The binder covered a helical face of the target, where exposed phenylalanines lay among charged and polar side chains. The target was a REM-1 domain-containing protein from the fungal family Cordycipitaceae, possibly just one domain of it, and the binder was a nanobody. All structures and effects on binding described here were computed, not measured.

Target sequence: MSDASTSQLQVELTAAQNKHVELKQEFFGIQSAMREKKAALDRLKNTHDRSGNTNKYSKSLELEGAIAELHQKDTTTREAMQEAENSIILLRYRIDSKKN

Starting nanobody: QVQLVESGGGLVQPGGSLRLSCAASRSPEGIYMMGWYRQAPGKERESVASHFYDGIQFYADSVKGRFTISRDNAKNTVYLQMNSLKPEDTAVYYCTTYDHRRDYESWGQGTQVTVSS

Numbering runs sequentially along each chain rather than by an antibody scheme. One stretch of the target presented His20, Val21, Lys24, Gln25, Phe27 and Phe28, and another presented Arg78, Met81, Gln82 and Glu85. The nanobody met them with its loops CDR1, CDR2 and CDR3, while its framework reached the target's Phe28, Gln31 and Lys38. Each trial edited the nanobody and was compared with the baseline, the best design up to that point.

The first trial was F58D+Y98F. Phe58 in CDR2 had rested against the target's Lys24, Gln25 and Phe28, and Tyr98 in CDR3 against its Phe27 and Arg78. Predicted affinity decreased sharply, and the variant could not be placed reliably, so its contacts were unknown. Putting a carboxylate beside Phe28 may have been costly, though the lost tyrosine hydroxyl could also have mattered.

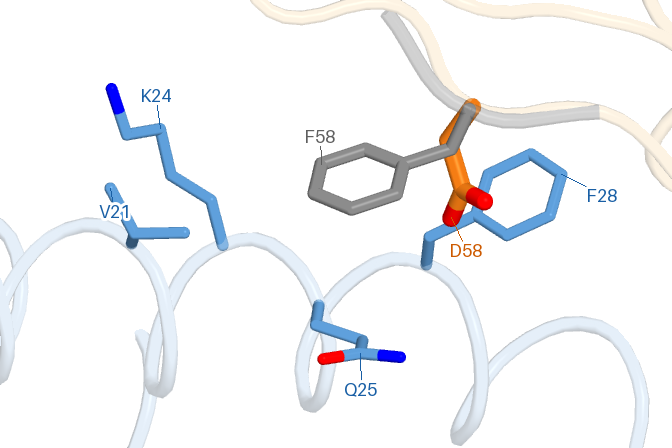
F58D laid onto the baseline pose near target Val21, Lys24, Gln25 and Phe28, with the old side chain gray, the new one orange and target residues blue. In every panel, a dashed line is a polar contact in that particular model; a bond that most other predictions lack is treated as absent in the text.

S50E+Y59S changed two CDR2 residues. Ser50 had sat against the target's Phe28, which Tyr59 only grazed. The modelled interface deteriorated severely, leaving no dependable pose. Glutamate is longer than serine and costly to strip of water, so it plausibly suited a spot beside an aromatic ring poorly.

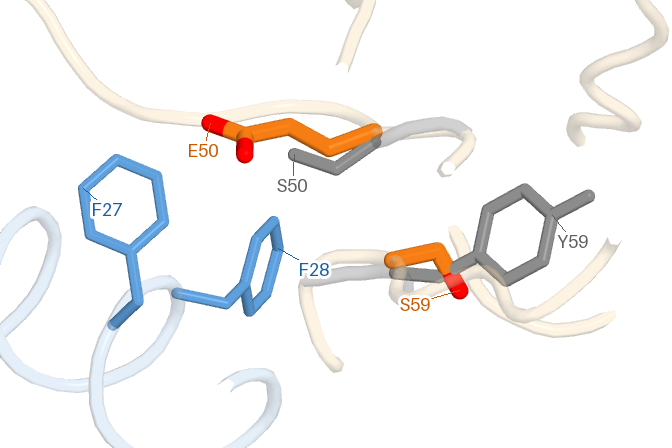
S50E+Y59S laid onto the baseline pose near target Phe27 and Phe28.

Next came S50R+Y53W+F58L, all in CDR2. Ser50 and Phe58 had both contacted the target's Phe28, while Tyr53 lay against its Glu85 and hydrogen-bonded to it. The combination was predicted to be strongly deleterious, and its binding geometry was uncertain. Arginine may have crowded Phe28, leucine offered it no ring, and tryptophan might not have reproduced the bond to Glu85.

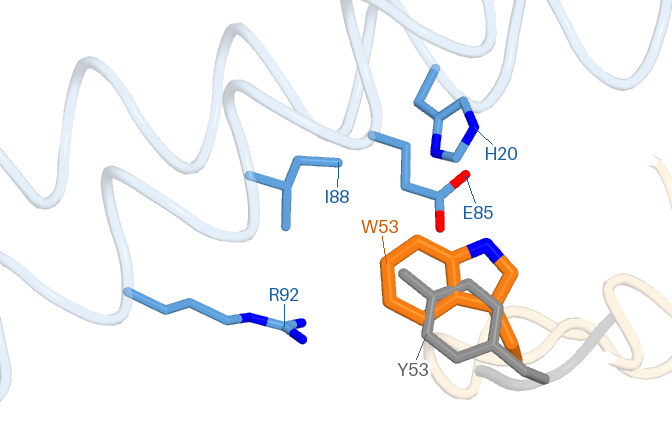
Y53W with target His20, Glu85, Ile88 and Arg92.

In M33V+F58Q, the edits fell on CDR1's Met33, which touched the target's Phe27, and on Phe58, beside its Lys24, Gln25 and Phe28. A large decrease in predicted affinity followed, with no trustworthy model of the complex. A shorter side chain at 33 and a polar one at 58 probably left the target's rings less well covered.

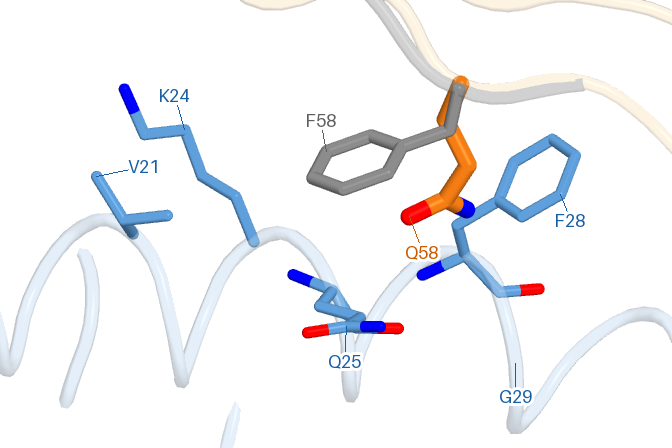
F58Q laid onto the baseline pose near target Val21, Lys24, Gln25, Phe28 and Gly29.

I56L+Y98F exchanged CDR2's Ile56, which just brushed the target's Lys24, and Tyr98, the neighbor of its Phe27 and Arg78. The modelled interface deteriorated greatly, and no pose was convincing. The known contacts did not explain so large an effect from such conservative edits. Y98F had now appeared in two much poorer variants, but never alone.

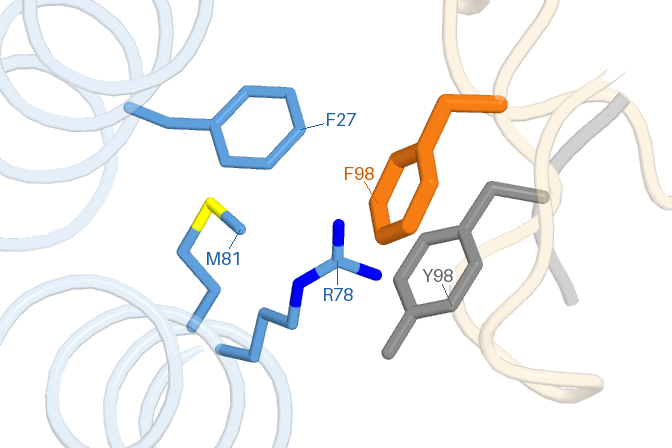
Y98F with target Phe27, Arg78 and Met81.

Y32L+F52D+E105H involved every CDR. Tyr32 had hydrogen-bonded to the target's His20 and leaned on both it and Met81, Phe52 had lain against Lys24 and Phe27, and Glu105 had formed a salt bridge with Arg78. These edits were predicted to be highly deleterious, and the nanobody found no clear placement. Aromatic packing, a hydrogen bond and a charge pair were all at stake, so no single cause could be assigned.

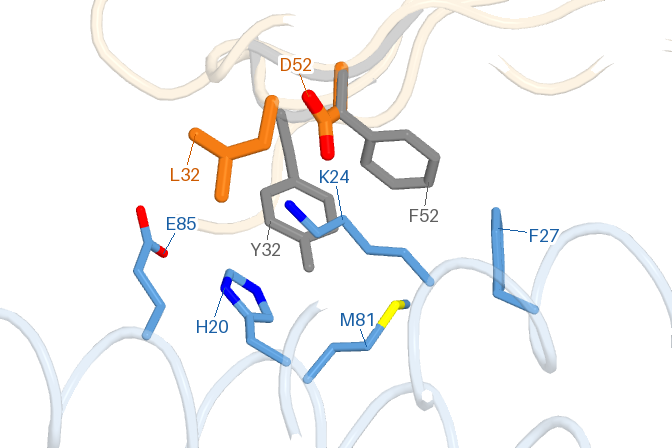
Y32L+F52D laid onto the baseline pose near target His20, Lys24, Phe27, Met81 and Glu85.

Y32R+Y53V replaced the tyrosines that hydrogen-bonded to the target's His20 and Glu85, respectively. Predicted affinity decreased steeply, and the new contacts could not be established. Valine has no side-chain donor for Glu85, and a flexible arginine was probably a poor substitute for a flat ring against His20 and Met81.

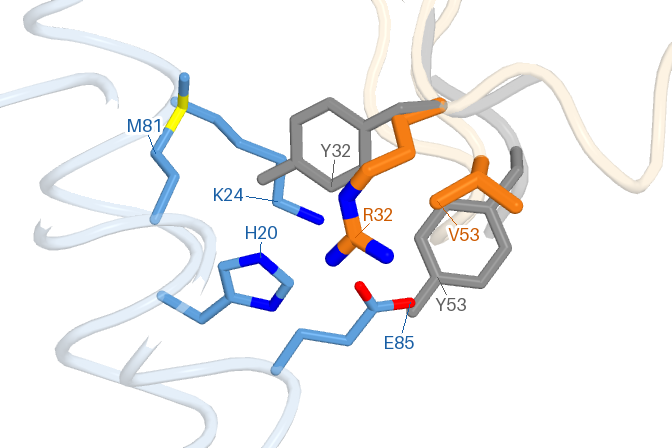
Y32R+Y53V laid onto the baseline pose near target His20, Lys24, Met81 and Glu85.

The following trial was S50N+Y53R+R101N. Ser50 had touched the target's Phe28, Tyr53 had bonded to Glu85, and CDR3's Arg101 had made a salt bridge with Glu85 and a hydrogen bond to Asn86. Predicted affinity increased, and all three edits entered the baseline. Asn50 stayed against Phe28, Arg53 took over the salt bridge to Glu85, and Asn101 only skimmed Gln82. Elsewhere, the nanobody's Tyr32 gained packing on Glu85, its His100 traded packing on Glu85 for Met81, and its Asp103 lost a salt bridge to Arg78. Glu85 may have been better served by a positive charge from CDR2 than from CDR3, although no edit was tested separately.

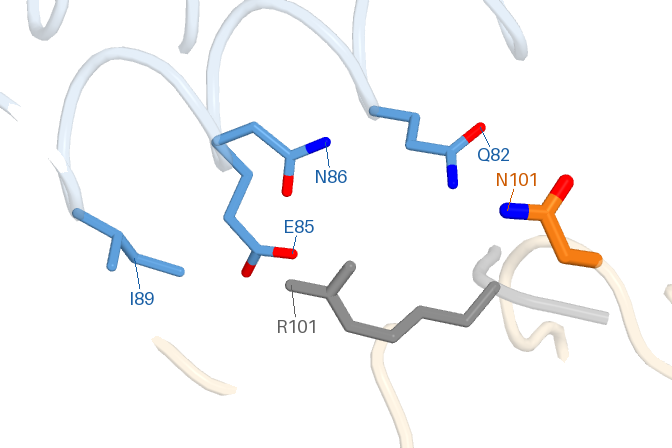
R101N with target Gln82, Glu85, Asn86 and Ile89.

On this new baseline, D54E+Y98D altered CDR2's Asp54, the salt-bridge partner of the target's Lys24, and Tyr98, which lay on its Phe27 and Arg78. The modelled interface deteriorated drastically, with no reliable pose. An aspartate near Arg78 might seem complementary, but it could hardly replace a ring's packing surface. Lengthening the acid at 54 may also have disturbed the pairing with Lys24.

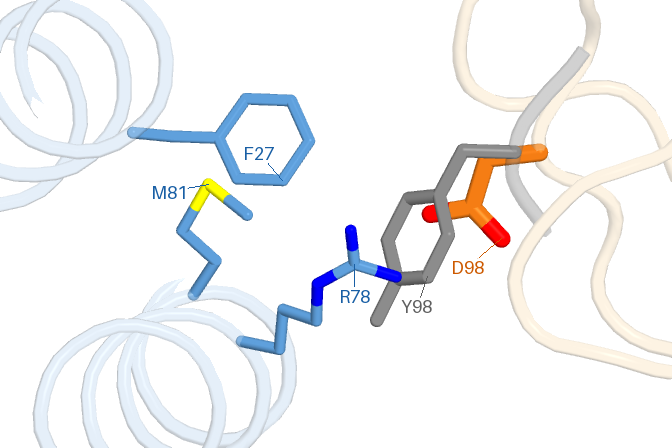
Y98D laid onto the baseline pose near target Phe27, Arg78 and Met81.

I56Y+Y59V returned to CDR2, where Ile56 now packed against the target's Lys24 and Tyr59 made only glancing contact with Phe28. The pair was predicted to be strongly beneficial, and both edits were carried forward. Tyr56 lay across Val21 as well as Lys24, while Val59 had no consistent contact with the target. The nanobody's Met33 and Phe52 gained contact with Phe28, Phe52 left Phe27, and Phe58 withdrew from Lys24 and Gln25. A broad ring covering valine and the hydrocarbon stem of lysine was a plausible source of the gain, but Val59 could have helped the loop settle around Phe28.

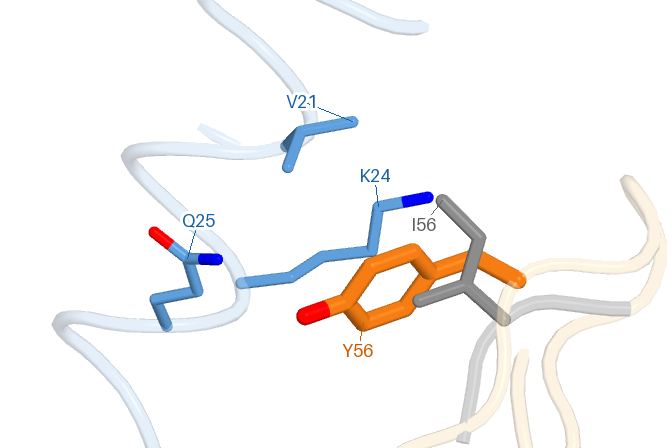
I56Y with target Val21, Lys24 and Gln25.

N50R+Y56R+H100W was built on that design. Asn50 had adjoined the target's Phe28, Tyr56 had covered Val21 and Lys24, and His100 had packed on Met81 and Gln82 while hydrogen-bonding to Glu85. Predicted affinity showed a large decrease, and the complex was poorly defined. Arg56 would have brought like charge toward Lys24, and the bulkier residues at 50 and 100 may not have fitted.

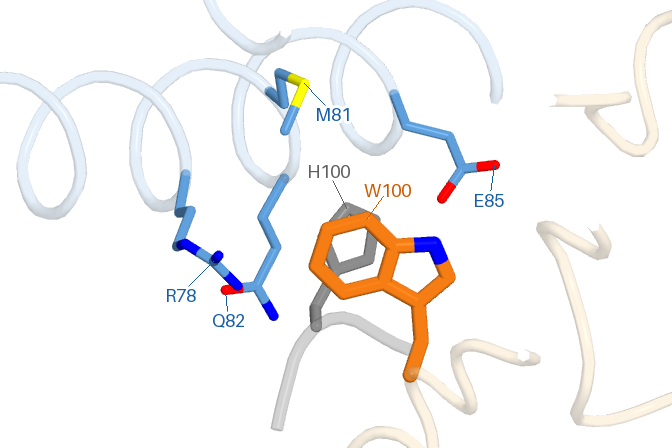
H100W laid onto the baseline pose near target Arg78, Met81, Gln82 and Glu85.

Y32N+N50I+Y98Q changed Tyr32, which touched the target's His20, Met81 and Glu85, along with Asn50 beside Phe28 and Tyr98, now packed only on Arg78. The set was predicted to be very deleterious, and no credible pose emerged. Small amides probably could not fill the space of the tyrosines, and any hydrophobic benefit from isoleucine did not compensate.

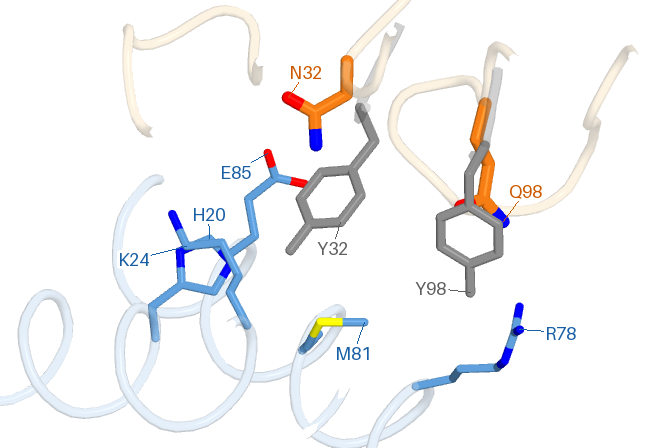
Y32N+Y98Q laid onto the baseline pose near target His20, Lys24, Arg78, Met81 and Glu85.

Y32W+F58Y swapped one aromatic for another at each site. Tyr32 had hydrogen-bonded to the target's His20, and Phe58 had rested on Phe28. The modelled interface deteriorated markedly, leaving the placement in doubt. Aromatic character was evidently not enough: tryptophan lacks the hydroxyl and is larger, while a hydroxyl added at 58 may have lacked room or a partner.

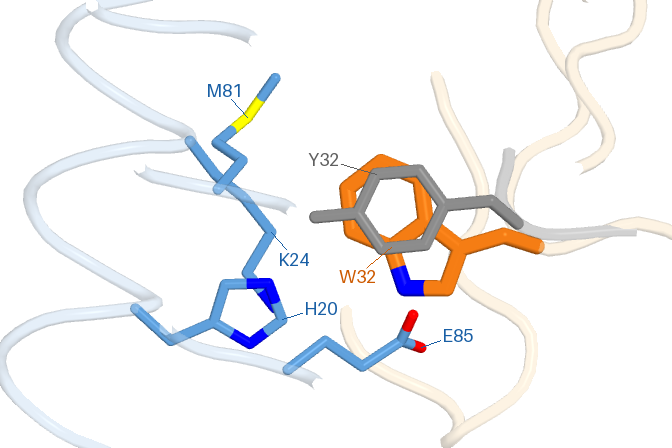
Y32W with target His20, Lys24, Met81 and Glu85.

In Y32N+R53M+F58I, the outgoing residues were Tyr32 at the target's His20, Met81 and Glu85, Arg53 paired with Glu85, and Phe58 on Phe28. Predicted affinity decreased greatly, without a usable pose. Methionine is long like arginine but cannot form a salt bridge, and the removal of two rings probably added to the loss.

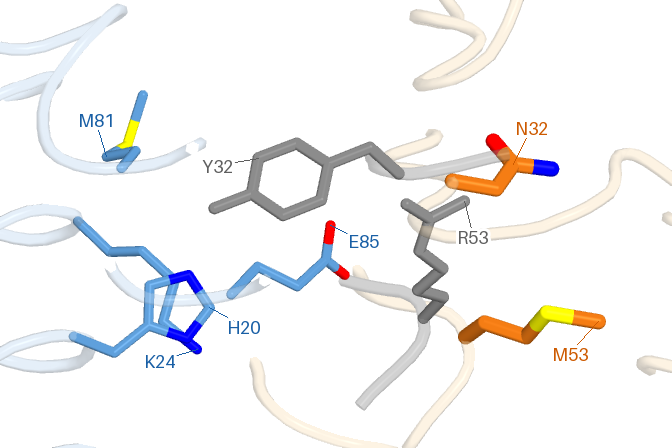
Y32N+R53M laid onto the baseline pose near target His20, Lys24, Met81 and Glu85.

Y32E+F58E put glutamates where Tyr32 had met the target's His20, Met81 and Glu85 and Phe58 had met Phe28. This was predicted to be severely deleterious, and the binding mode was unresolved. Glu32 risked repulsion from Glu85, while Glu58 would have set a charge against a nonpolar ring.

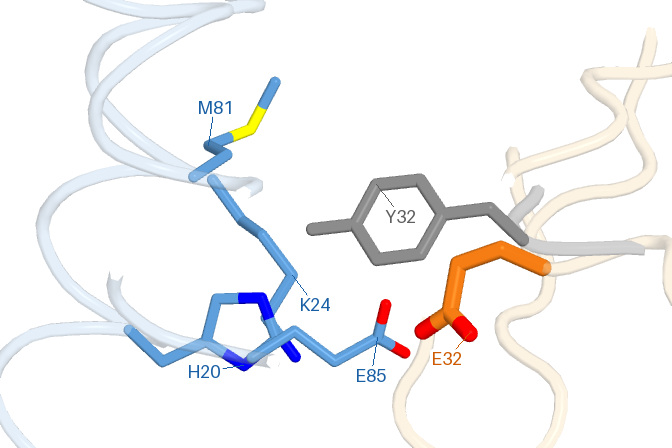
Y32E laid onto the baseline pose near target His20, Lys24, Met81 and Glu85.

F52W+F58Y enlarged the CDR2 phenylalanines that contacted the target's Phe28, with Phe52 also touching Lys24. The modelled interface deteriorated heavily, and no contacts could be assigned with confidence. The packing around Phe28 may have been too snug for extra atoms, though either edit could have been responsible.

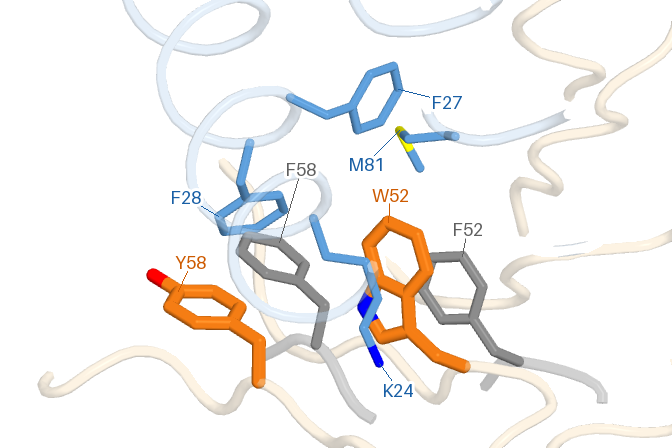
F52W+F58Y with target Lys24, Phe27, Phe28 and Met81.

N50E+F52W+Y56R altered Asn50 at the target's Phe28, Phe52 at Lys24 and Phe28, and Tyr56 at Val21 and Lys24. Again predicted affinity decreased sharply, and the pose was unreliable. Each substitution had appeared in another much poorer variant, consistent with penalties for charge or bulk near Phe28 and for positive charge near Lys24.

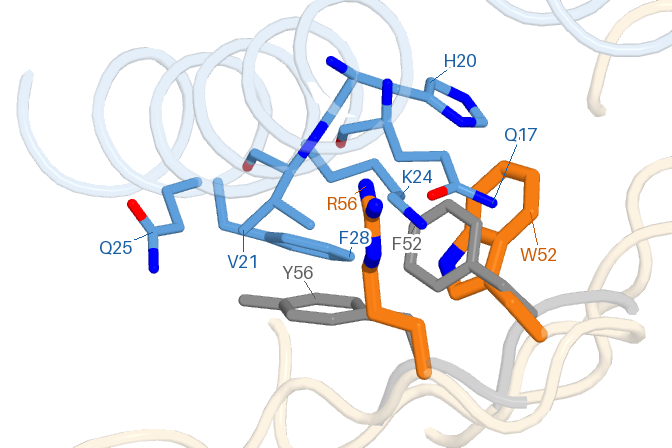
F52W+Y56R laid onto the baseline pose near target Gln17, His20, Val21, Lys24, Gln25 and Phe28.

The best design overall therefore carried S50N+Y53R+I56Y+Y59V+R101N. Its predicted affinity was far above that of the starting nanobody, and its interface was modelled with confidence.

Final nanobody: QVQLVESGGGLVQPGGSLRLSCAASRSPEGIYMMGWYRQAPGKERESVANHFRDGYQFVADSVKGRFTISRDNAKNTVYLQMNSLKPEDTAVYYCTTYDHNRDYESWGQGTQVTVSS

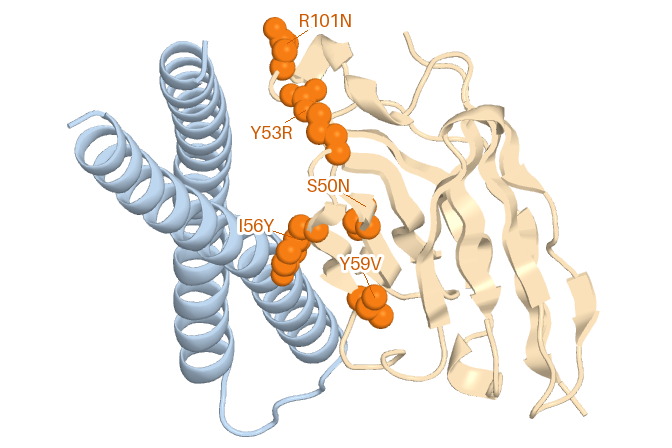
The whole final complex, with the target pale blue, the nanobody pale orange and the side chains that differ from the start as orange spheres.

Because edits always came in groups, the lessons for single positions remain inferences. The predictions favored close packing around the target's Phe28, supplied by the nanobody's Met33, Ser47, Phe52, Phe58 and a small, neutral residue at 50, with Met33 also reaching Phe27. They favored tyrosine at 56 over the target's Val21 and Lys24, with Asp54 pairing with the lysine's charge. The target's Glu85 was best matched by Arg53 and a hydrogen bond from His100, which also packed on Met81 and Gln82. Tyr32 supplied a ring and a hydrogen bond at the target's His20, and Tyr98 covered its Arg78. In the framework, Tyr37 hydrogen-bonded to the target's Gln31 and Glu46 paired with Arg35, while Glu44 touched Arg35 and Lys38 but sat near the like-charged Asp42. These framework positions were never varied.

Positions 59 and 101 accepted smaller residues with little target contact. The predictions argued against charged or bulkier residues at 50, arginine at 56 and nonpolar side chains at 53. Above all, they favored keeping Tyr32, Phe52, Phe58 and Tyr98, since every variant that replaced one of them, even with another aromatic, had far lower predicted affinity.